User: The site on FtsE, a bacterial ATP-binding protein involved in cell division, mixes small nonpolar side chains with arginines and acidic residues. How can a nanobody cover the greasy parts without stranding the charges?
Target sequence: MITIEGLSKTYAGTGRPALNDIALQIPKGAIYGILGRSGAGKSTLIRCLNLLERPTSGRILVNGQDITQLNKAALRDYRLRTGMIFQHFNLLHARTVADNVAVPLEIAGVPRAAREARVRELLELVDLSEKAAAFPSQLSGGQKQRVGIARALAARPEVLLCDEATSALDPETTASVLALLADINQRLNLTIVLITHQLEVVKTICDHAALLEQGEIVESGKLADLLVTPWSRLRQSLLHDPQAEQEFLTRHGVQGRPLCGVA
Starting nanobody: QVQLQESGGGLVQPGGSLRLSCAASGRISSDDTMSWFRQAPGKEREFVAVAGGAGGFKFYADSVQGRFTVSRDDAKNTVYLQMNSLKPEDTAVYYCAIKKGGDYGDDYDYWGQGTQVTVSA

A model of the two together, with the target as the first chain:
Amino acid sequence: MITIEGLSKTYAGTGRPALNDIALQIPKGAIYGILGRSGAGKSTLIRCLNLLERPTSGRILVNGQDITQLNKAALRDYRLRTGMIFQHFNLLHARTVADNVAVPLEIAGVPRAAREARVRELLELVDLSEKAAAFPSQLSGGQKQRVGIARALAARPEVLLCDEATSALDPETTASVLALLADINQRLNLTIVLITHQLEVVKTICDHAALLEQGEIVESGKLADLLVTPWSRLRQSLLHDPQAEQEFLTRHGVQGRPLCGVA
Amino acid sequence: QVQLQESGGGLVQPGGSLRLSCAASGRISSDDTMSWFRQAPGKEREFVAVAGGAGGFKFYADSVQGRFTVSRDDAKNTVYLQMNSLKPEDTAVYYCAIKKGGDYGDDYDYWGQGTQVTVSA
């Protein structure tokens, strides 16, 4: 689906690349998590994937097409086929929920009647049919993110790019949004690329992951394979730490006590 | 200053296929949107499909999704509509239309004369 080959990005006036020789393969239909700390290059990488940032060198192949070679018109079409979901929603506050969802279709030249039919379908998908006429200021953070997801789906994209999509949300709302993304992936066979600093996001919905440090991919692959690989750094981070749990129980004086109601 | 001419319409049995062509004269930019519409007798004209620049982006009305394929050949200034699994409900005059790049309204700037498609036993 997506193949990244030798991808580097160096900003003008800096001596260090933000991305250095990135190589990665993202299978079609995967939920692929890219994990890293702040400053690891995650935002630069996802911006290169929709060409908000042009890489200094290397290439990005999407279904065999090198997107770094697209002219202006082809790039607009590529961006319509690639949904983008933002940490802070990026909704148009002077427009309704329905109008926000319709934006990609307006750009694509889809007439109003067909836009309205598609928007109605999408608002049902994200459980916001009753908010179509509302404005973003009337929505919770979780509802704003569901509008962003509906907007990203409007033009029937092949890929969703999620840039810290749940980092501004509380844990219950985070779980709800991740469940929606997983459902969309399964029902639409949609490729989802997630940028996150949160291990729990990777653990909850990803089937593949990569660890990004200092602009380099230090580990990547299918989680099922990584979880049976003893030296995998992702495995070590994702597996439960029984010693830490034991120390917590010991600190509160309950180690070894049976659970209430259990025989 | 663009003139559009559709062709390829005709009579076909249910389940059959047709391929429509729309040849444009004049200047067509890769930024321009090329679309198909249709109008059945006594009904309003409705959207069928759109081909974005260089034939990369495509979007279809729900009623034709999975059955129709739009494509675009900018070297020939032509847009195509491959219609498969045709139903009697697809009977209409099919129009090709162009919206010039940078136009923010809902209206299309140039329209063809139309070609009749009839699906009947």
């Amino acid at each position: 689906m997506i193949t990244i080959e030798g991808l580097s990005k160096t900003y003008a006036g800096t001596g260090r690349p933000a991305l250095n020789d990135i190589a990665l393969q993202i299978p079609k239909g995967a939920i692929y998590g890219i994990l890293g700390r702040s400053g690891a290059g995650k935002s630069t990488l996802i911006r290169c994937l929709n060409l908000l940032e042009r890489p200094t060198s290397g290439r990005i192949l999407v279904n065999g097409q090198d997107i770094t070679q697209l002219n202006k018109a082809a790039l607009r079409d590529y961006r319509l086929r690639t949904g983008m979901i933002f940490q802070h929603f990026n909704l148009l506050h002077a427009r309704t929920v329905a109008d926000n969802v319709a934006v990609p279709l307006e750009i694509a030249g889809v007439p109003r009647a067909a836009r309205e039919a598609r928007v109605r379908e999408l608002l049902e998908l994200v459980d916001l049919s009753e908010k179509a006429a509302a404005f973003p200021s009337q929505l919770s953070g979780g509802q704003k993110q569901r509008v962003g997801i509906a907007r990203a789906l409007a033009a029937r994209p092949e890929v969703l790019l999620c840039d810290e999509a749940t980092s501004a949300l509380d844990p219950e709302t985070t779980a709800s949004v991740l469940a929606l993304l997983a459902d969309i992936n399964q029902r639409l066979n949609l490729t989802i690329v997630l940028i996150t600093h949160q291990l729990e996001v990777v653990k909850t919905i990803c089937d593949h992951a990569a660890l990004l440090e200092q602009g380099e991919i230090v580990e990547s692959g299918k989680l099922a394979d990584l979880l049976v690989t003893p030296w995998s750094r992702l495995r070590q981070s994702l597996l439960h730490d029984p010693q830490a749990e034991q120390e917590f129980l010991t600190r509160h004086g309950v180690q070894g006590r049976p659970l209430c109601g259990v025989a | 200053q663009v003139q559009l001419q559709e062709s390829g319409g005709g009579l076909v049995q249910p389940g059959g296929s047709l391929r429509l062509s729309c040849a444009a004269s004049g200047r067509i930019s890769s930024d321009d949107t090329m679309s198909w519409f249709r109008q059945a007798p006594g009904k309003e004209r409705e959207f069928v499909a759109v081909a974005g620049g260089a034939g990369g982006f495509k979007f279809y009305a729900d009623s034709v999704q999975g059955r129709f394929t739009v494509s675009r050949d900018d070297a020939k200034n032509t847009v195509y509509l491959q219609m498969n699994s045709l139903k009697p409900e697809d009977t209409a005059v099919y129009y090709c239309a162009i919206k010039k790049g940078g136009d923010y309204g809902d209206d299309y700037d140039y329209w063809g004369q139309g070609t009749q498609v009839t699906v009947s036993a």

Advisor: It has to exclude water from nonpolar surface while supplying partners for any polar groups it buries. The structures and binding effects here are all computed; none of these binders has been made or tested. Numbering is sequential along each chain, not an antibody scheme.

At the start, the binder's CDR2 backbone hydrogen-bonds to target D77, its framework meets target P111, A114 and R156, and CDR3 residue D106 forms salt bridges with target R112 and R115. Each variant is compared with the reference, the best design so far.

User: Can I order G52->A, in CDR2, without worrying about losing binding?

Advisor: No, predicted binding drops. G52 only grazes target R76 and D77, while alanine packs against target A108. The new contact doesn't explain the loss; perhaps the loop needs glycine's backbone freedom here. The starting design remains the reference.

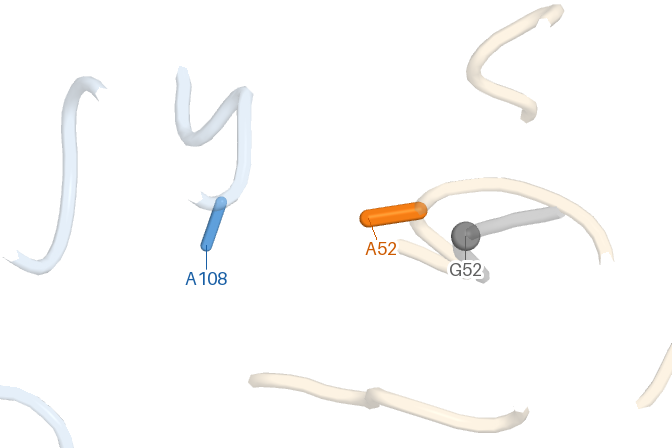
G52->A beside target A108, with the old binder laid onto the new pose, the old side chain gray, the new one orange and target residues blue. Each close-up shows one of several predicted models, with close polar atoms joined by dashes; the text goes by what most predictions agree on, which may be fewer bonds.

User: Give me a call on F57->L, also in CDR2: keep, cut, or indifferent?

Advisor: Cut; modelled binding worsens. F57 lies against target D77, L80, A108 and A155, and its backbone hydrogen-bonds to D77. Leucine keeps those neighbours and adds target R81, but loses the hydrogen bond. A flat ring probably fills this space and positions the loop better than a branched chain does.

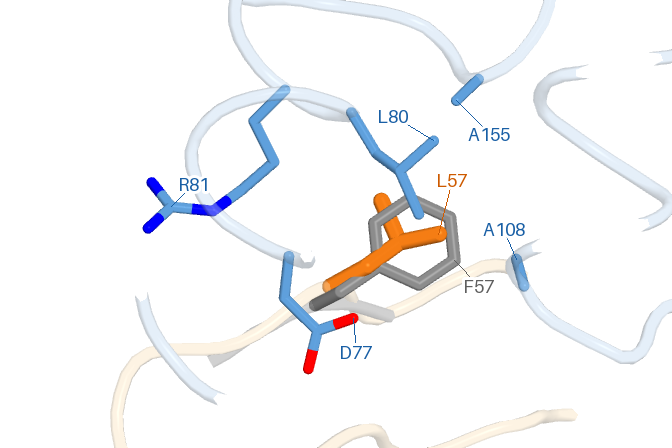
F57->L among target D77, L80, R81, A108 and A155.

User: Tell me whether F57->Y affects how the binder binds the target.

Advisor: It seems to: predicted binding improves. Tyrosine retains phenylalanine's packing and backbone bond, reaches target R81, and adds a hydrogen bond to the backbone of target A155. Leucine also reaches R81, so the likelier advantage is an intact ring tipped with a hydroxyl that finds a partner. This variant becomes the reference.

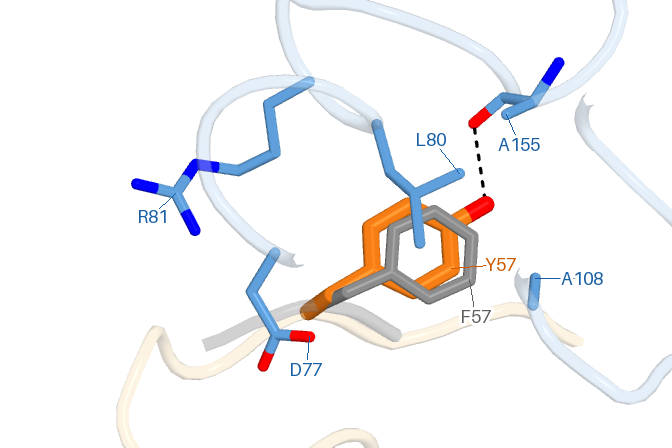
F57->Y among target D77, L80, R81, A108 and A155.

User: What verdict would you give G53->E, in CDR2?

Advisor: Unfavourable; computed binding goes down. Glutamate keeps glycine's backbone bond to target D77 and adds packing on target A73, but binder G55 loses its backbone bonds to target D77 and R81. A carboxylate near the acidic D77 may unsettle the loop. G53 stays.

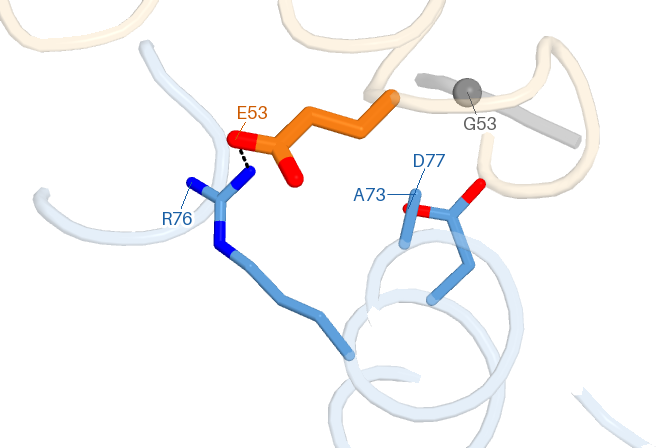
G53->E with target A73, R76 and D77.

User: Does the Y104->F variant, in CDR3, represent an improvement?

Advisor: No; predicted binding is neither better nor worse. Neither ring makes lasting contact with the target, so the hydroxyl apparently has no interface role to lose. The reference keeps Y104.

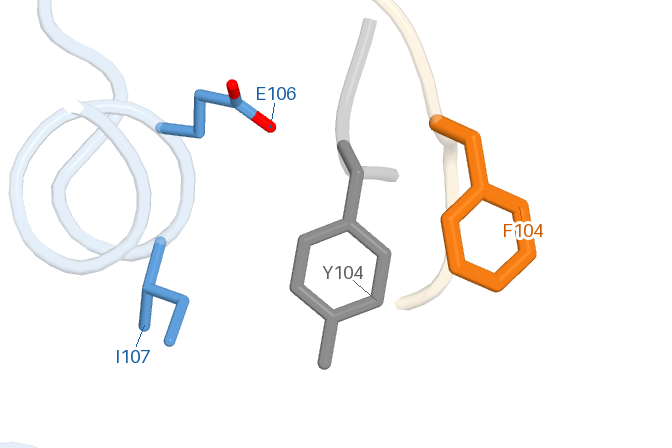
Y104->F with target E106 and I107.

User: Does K99->R, in CDR3, bind less well than the reference?

Advisor: No, it is predicted to bind better. Lysine has no stable target contact, whereas arginine hydrogen-bonds to the backbone of target E106 and I107. Binder D31 also gains a backbone bond to target R76. Arginine's broad guanidinium group suits neighbouring backbone carbonyls, which plausibly outweighs its closeness to the positive R76. The reference now carries Y57 and R99.

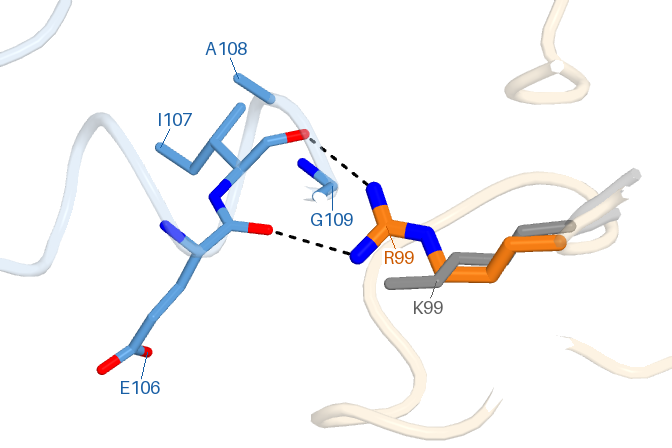
K99->R beside target E106, I107, A108 and G109.

User: Can I order A54->Y, in CDR2, without risking binding?

Advisor: No, binding is expected to drop. Alanine brushes target A73, A74 and D77. Tyrosine makes similarly faint contact with target N71, A74 and D77, while binder G56 loses its backbone bond to D77. The ring seems to disturb the turn without finding anywhere to settle. A54 stays.

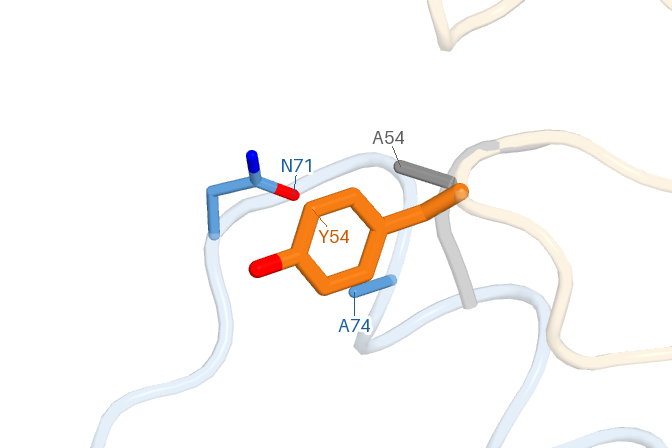
A54->Y near target N71 and A74.

User: What is your call on G53->A: keep, cut, or indifferent?

Advisor: Indifferent; modelled binding is flat. Alanine preserves the backbone bond to target D77, and its methyl adds no packing. Glycine is apparently not essential here, but the reference is unchanged.

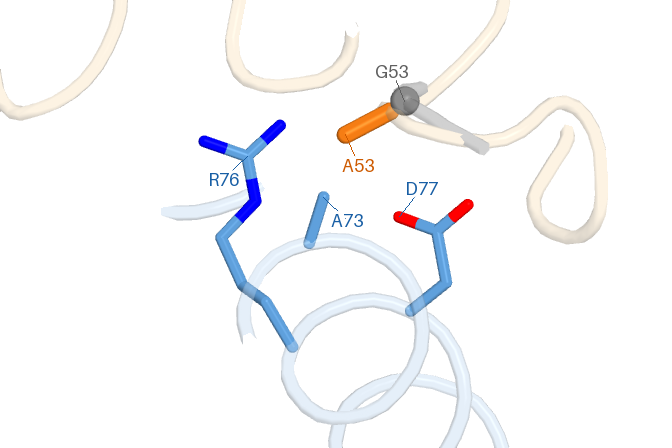
G53->A with target A73, R76 and D77.

User: Does D103->R, in CDR3, affect binding?

Advisor: It doesn't appear to in the predictions. Neither aspartate nor arginine holds a contact with the target, which probably explains why even reversing the charge matters so little. D103 stays.

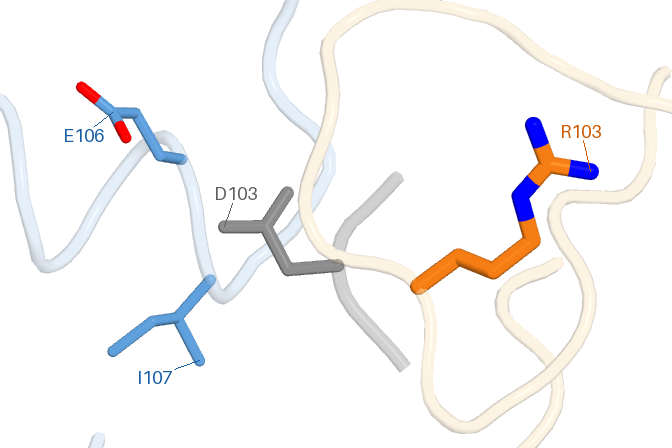
D103->R with target E106 and I107.

User: What is your verdict on G53->F?

Advisor: Favourable; predicted binding goes up. Phenylalanine keeps glycine's backbone bond to target D77 and packs against target A73, R76 and I107. Nearby, binder S30 gains a backbone bond to R76, binder D31 trades its backbone bond to R76 for a salt bridge, and binder A54 settles against A73. Binder R99 no longer sits close to R76's like charge, though binder G55 loses its bond to target R81.

Set beside alanine and glutamate, this suggests that the position rewards a large nonpolar side chain, able to reach I107 and lie along the arginine. F53 joins Y57 and R99 in the reference.

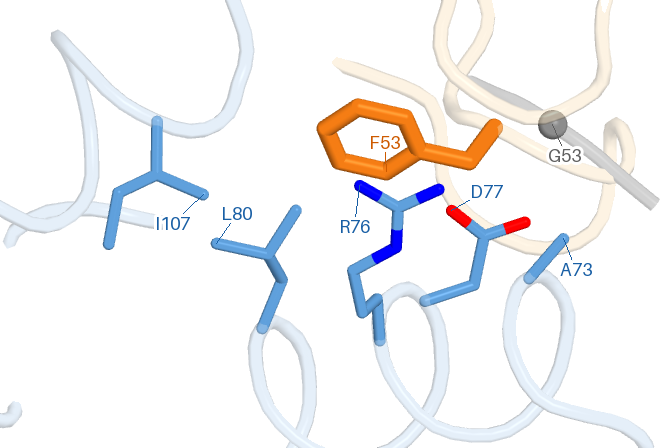
G53->F among target A73, R76, D77, L80 and I107.

User: With F53 in place, does A54->Y represent an improvement?

Advisor: No, it is a large predicted regression. Alanine now packs on target A73 and A74, and its backbone bonds to target D77. Tyrosine retains only the A73 contact, and binder S30, D31 and F53 all lose their interactions with target R76. The loss exceeds the earlier one, plausibly because a more closely seated loop has less room for bulk and more to lose. A54 stays.

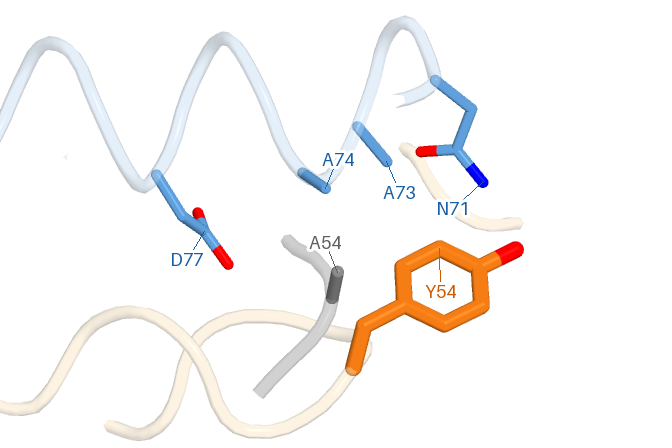
A54->Y with target N71, A73, A74 and D77.

User: Does F59->A, in CDR2, bind less well than the reference?

Advisor: Yes, less well by prediction. F59 packs against target L105, V110, R118, A155 and R156, while alanine merely skims V110. Backbone bonds from binder Y60 to target R156 and from binder S30 to target R76 also disappear. S30 picks up target A73, and binder D62 escapes the like charge of target E121, but these apparently cannot repay the missing ring, which suits both nonpolar residues and arginine stems. F59 stays.

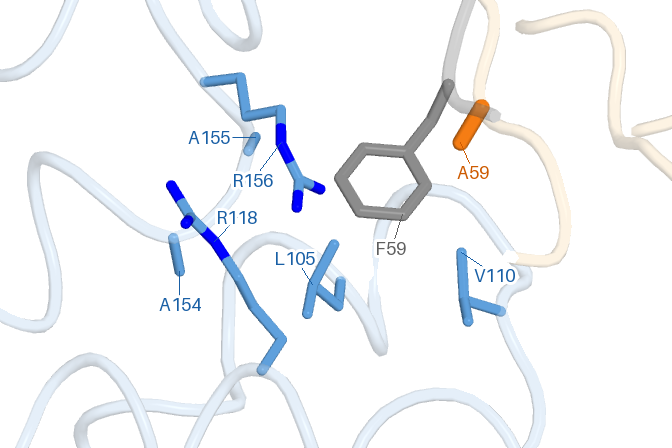
F59->A among target L105, V110, R118, A154, A155 and R156.

User: Can I order S30->D, in CDR1, without losing binding?

Advisor: Yes, predicted binding holds steady. Serine's backbone bond to target R76 gives way to aspartate packing on target A73, with no salt bridge formed. The exchange looks roughly even, so the reference keeps S30.

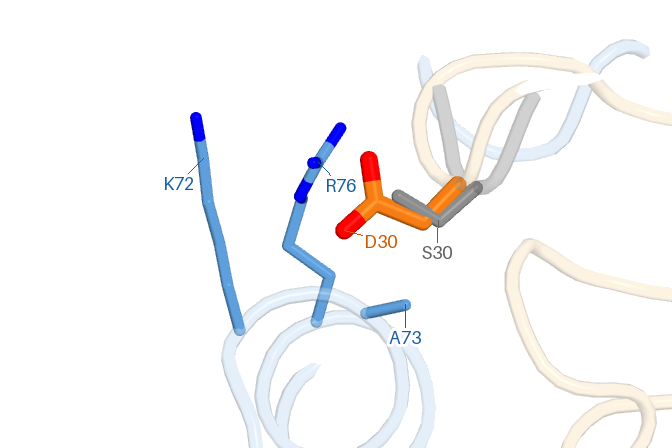
S30->D near target K72, A73 and R76.

User: And Y57->S: keep, cut, or indifferent?

Advisor: Cut; computed binding worsens sharply. Serine still touches target D77 and L80 and makes a backbone bond to D77, which tyrosine lacks in this reference. However, it gives up packing on target R81, A108 and A155, along with the bond to A155's backbone. Binder F53 gains packing on D77 and L80 but loses its backbone bond to D77, binder S30 releases target R76, and binder Y108 stops packing on target G109. A hydroxyl seems to help here only with a ring to fill the space and carry it far enough.

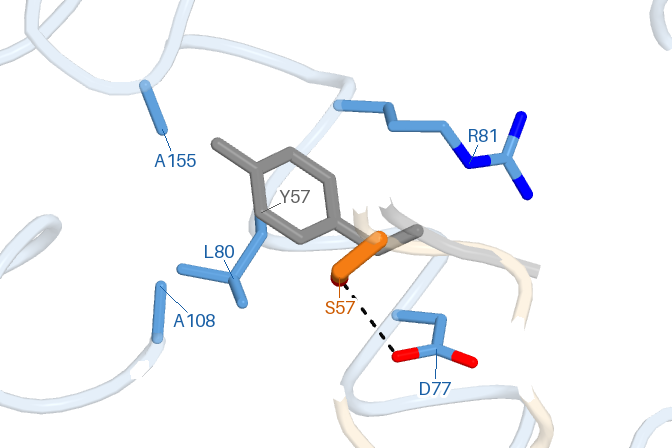
Y57->S among target D77, L80, R81, A108 and A155.

User: Which design comes out best overall?

Advisor: The one carrying G53->F, F57->Y and K99->R. It is predicted to bind far better than the start, and its interface is modelled with confidence.
Final sequence: QVQLQESGGGLVQPGGSLRLSCAASGRISSDDTMSWFRQAPGKEREFVAVAGFAGGYKFYADSVQGRFTVSRDDAKNTVYLQMNSLKPEDTAVYYCAIRKGGDYGDDYDYWGQGTQVTVSA

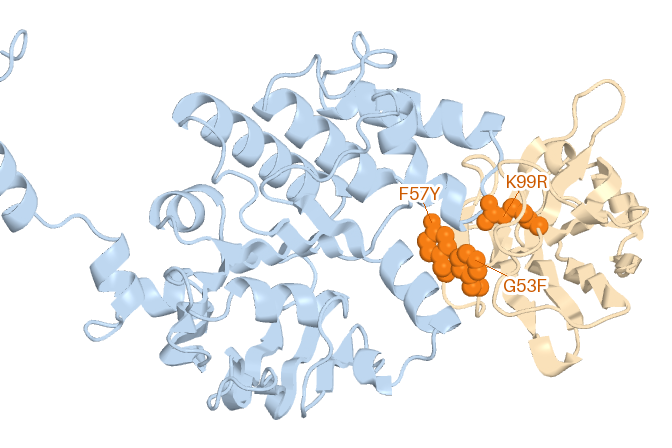
The whole final complex, with the target pale blue, the binder pale orange and side chains that differ from the start as orange spheres.

User: So what does this target want from a binder?

Advisor: The predictions favour aromatic side chains in CDR2: phenylalanine at 53 against target A73, R76 and I107, tyrosine at 57 spanning target L80, A108 and A155, and phenylalanine at 59 over target L105 and V110. They also favour glycine at 52 and a small residue at 54, with the turn's backbone bonding to target D77, and arginine at 99 to reach the backbone of target E106 and I107.

Binder D31, D62 and D106 pair with target arginines, and binder F37 and F47 cover target P111, though no variant probes their worth. The mutations tried at binder 30, 103 and 104 make little predicted difference. The models argue against alanine at 52, glutamate at 53, tyrosine at 54, and removing the ring at 57 or 59.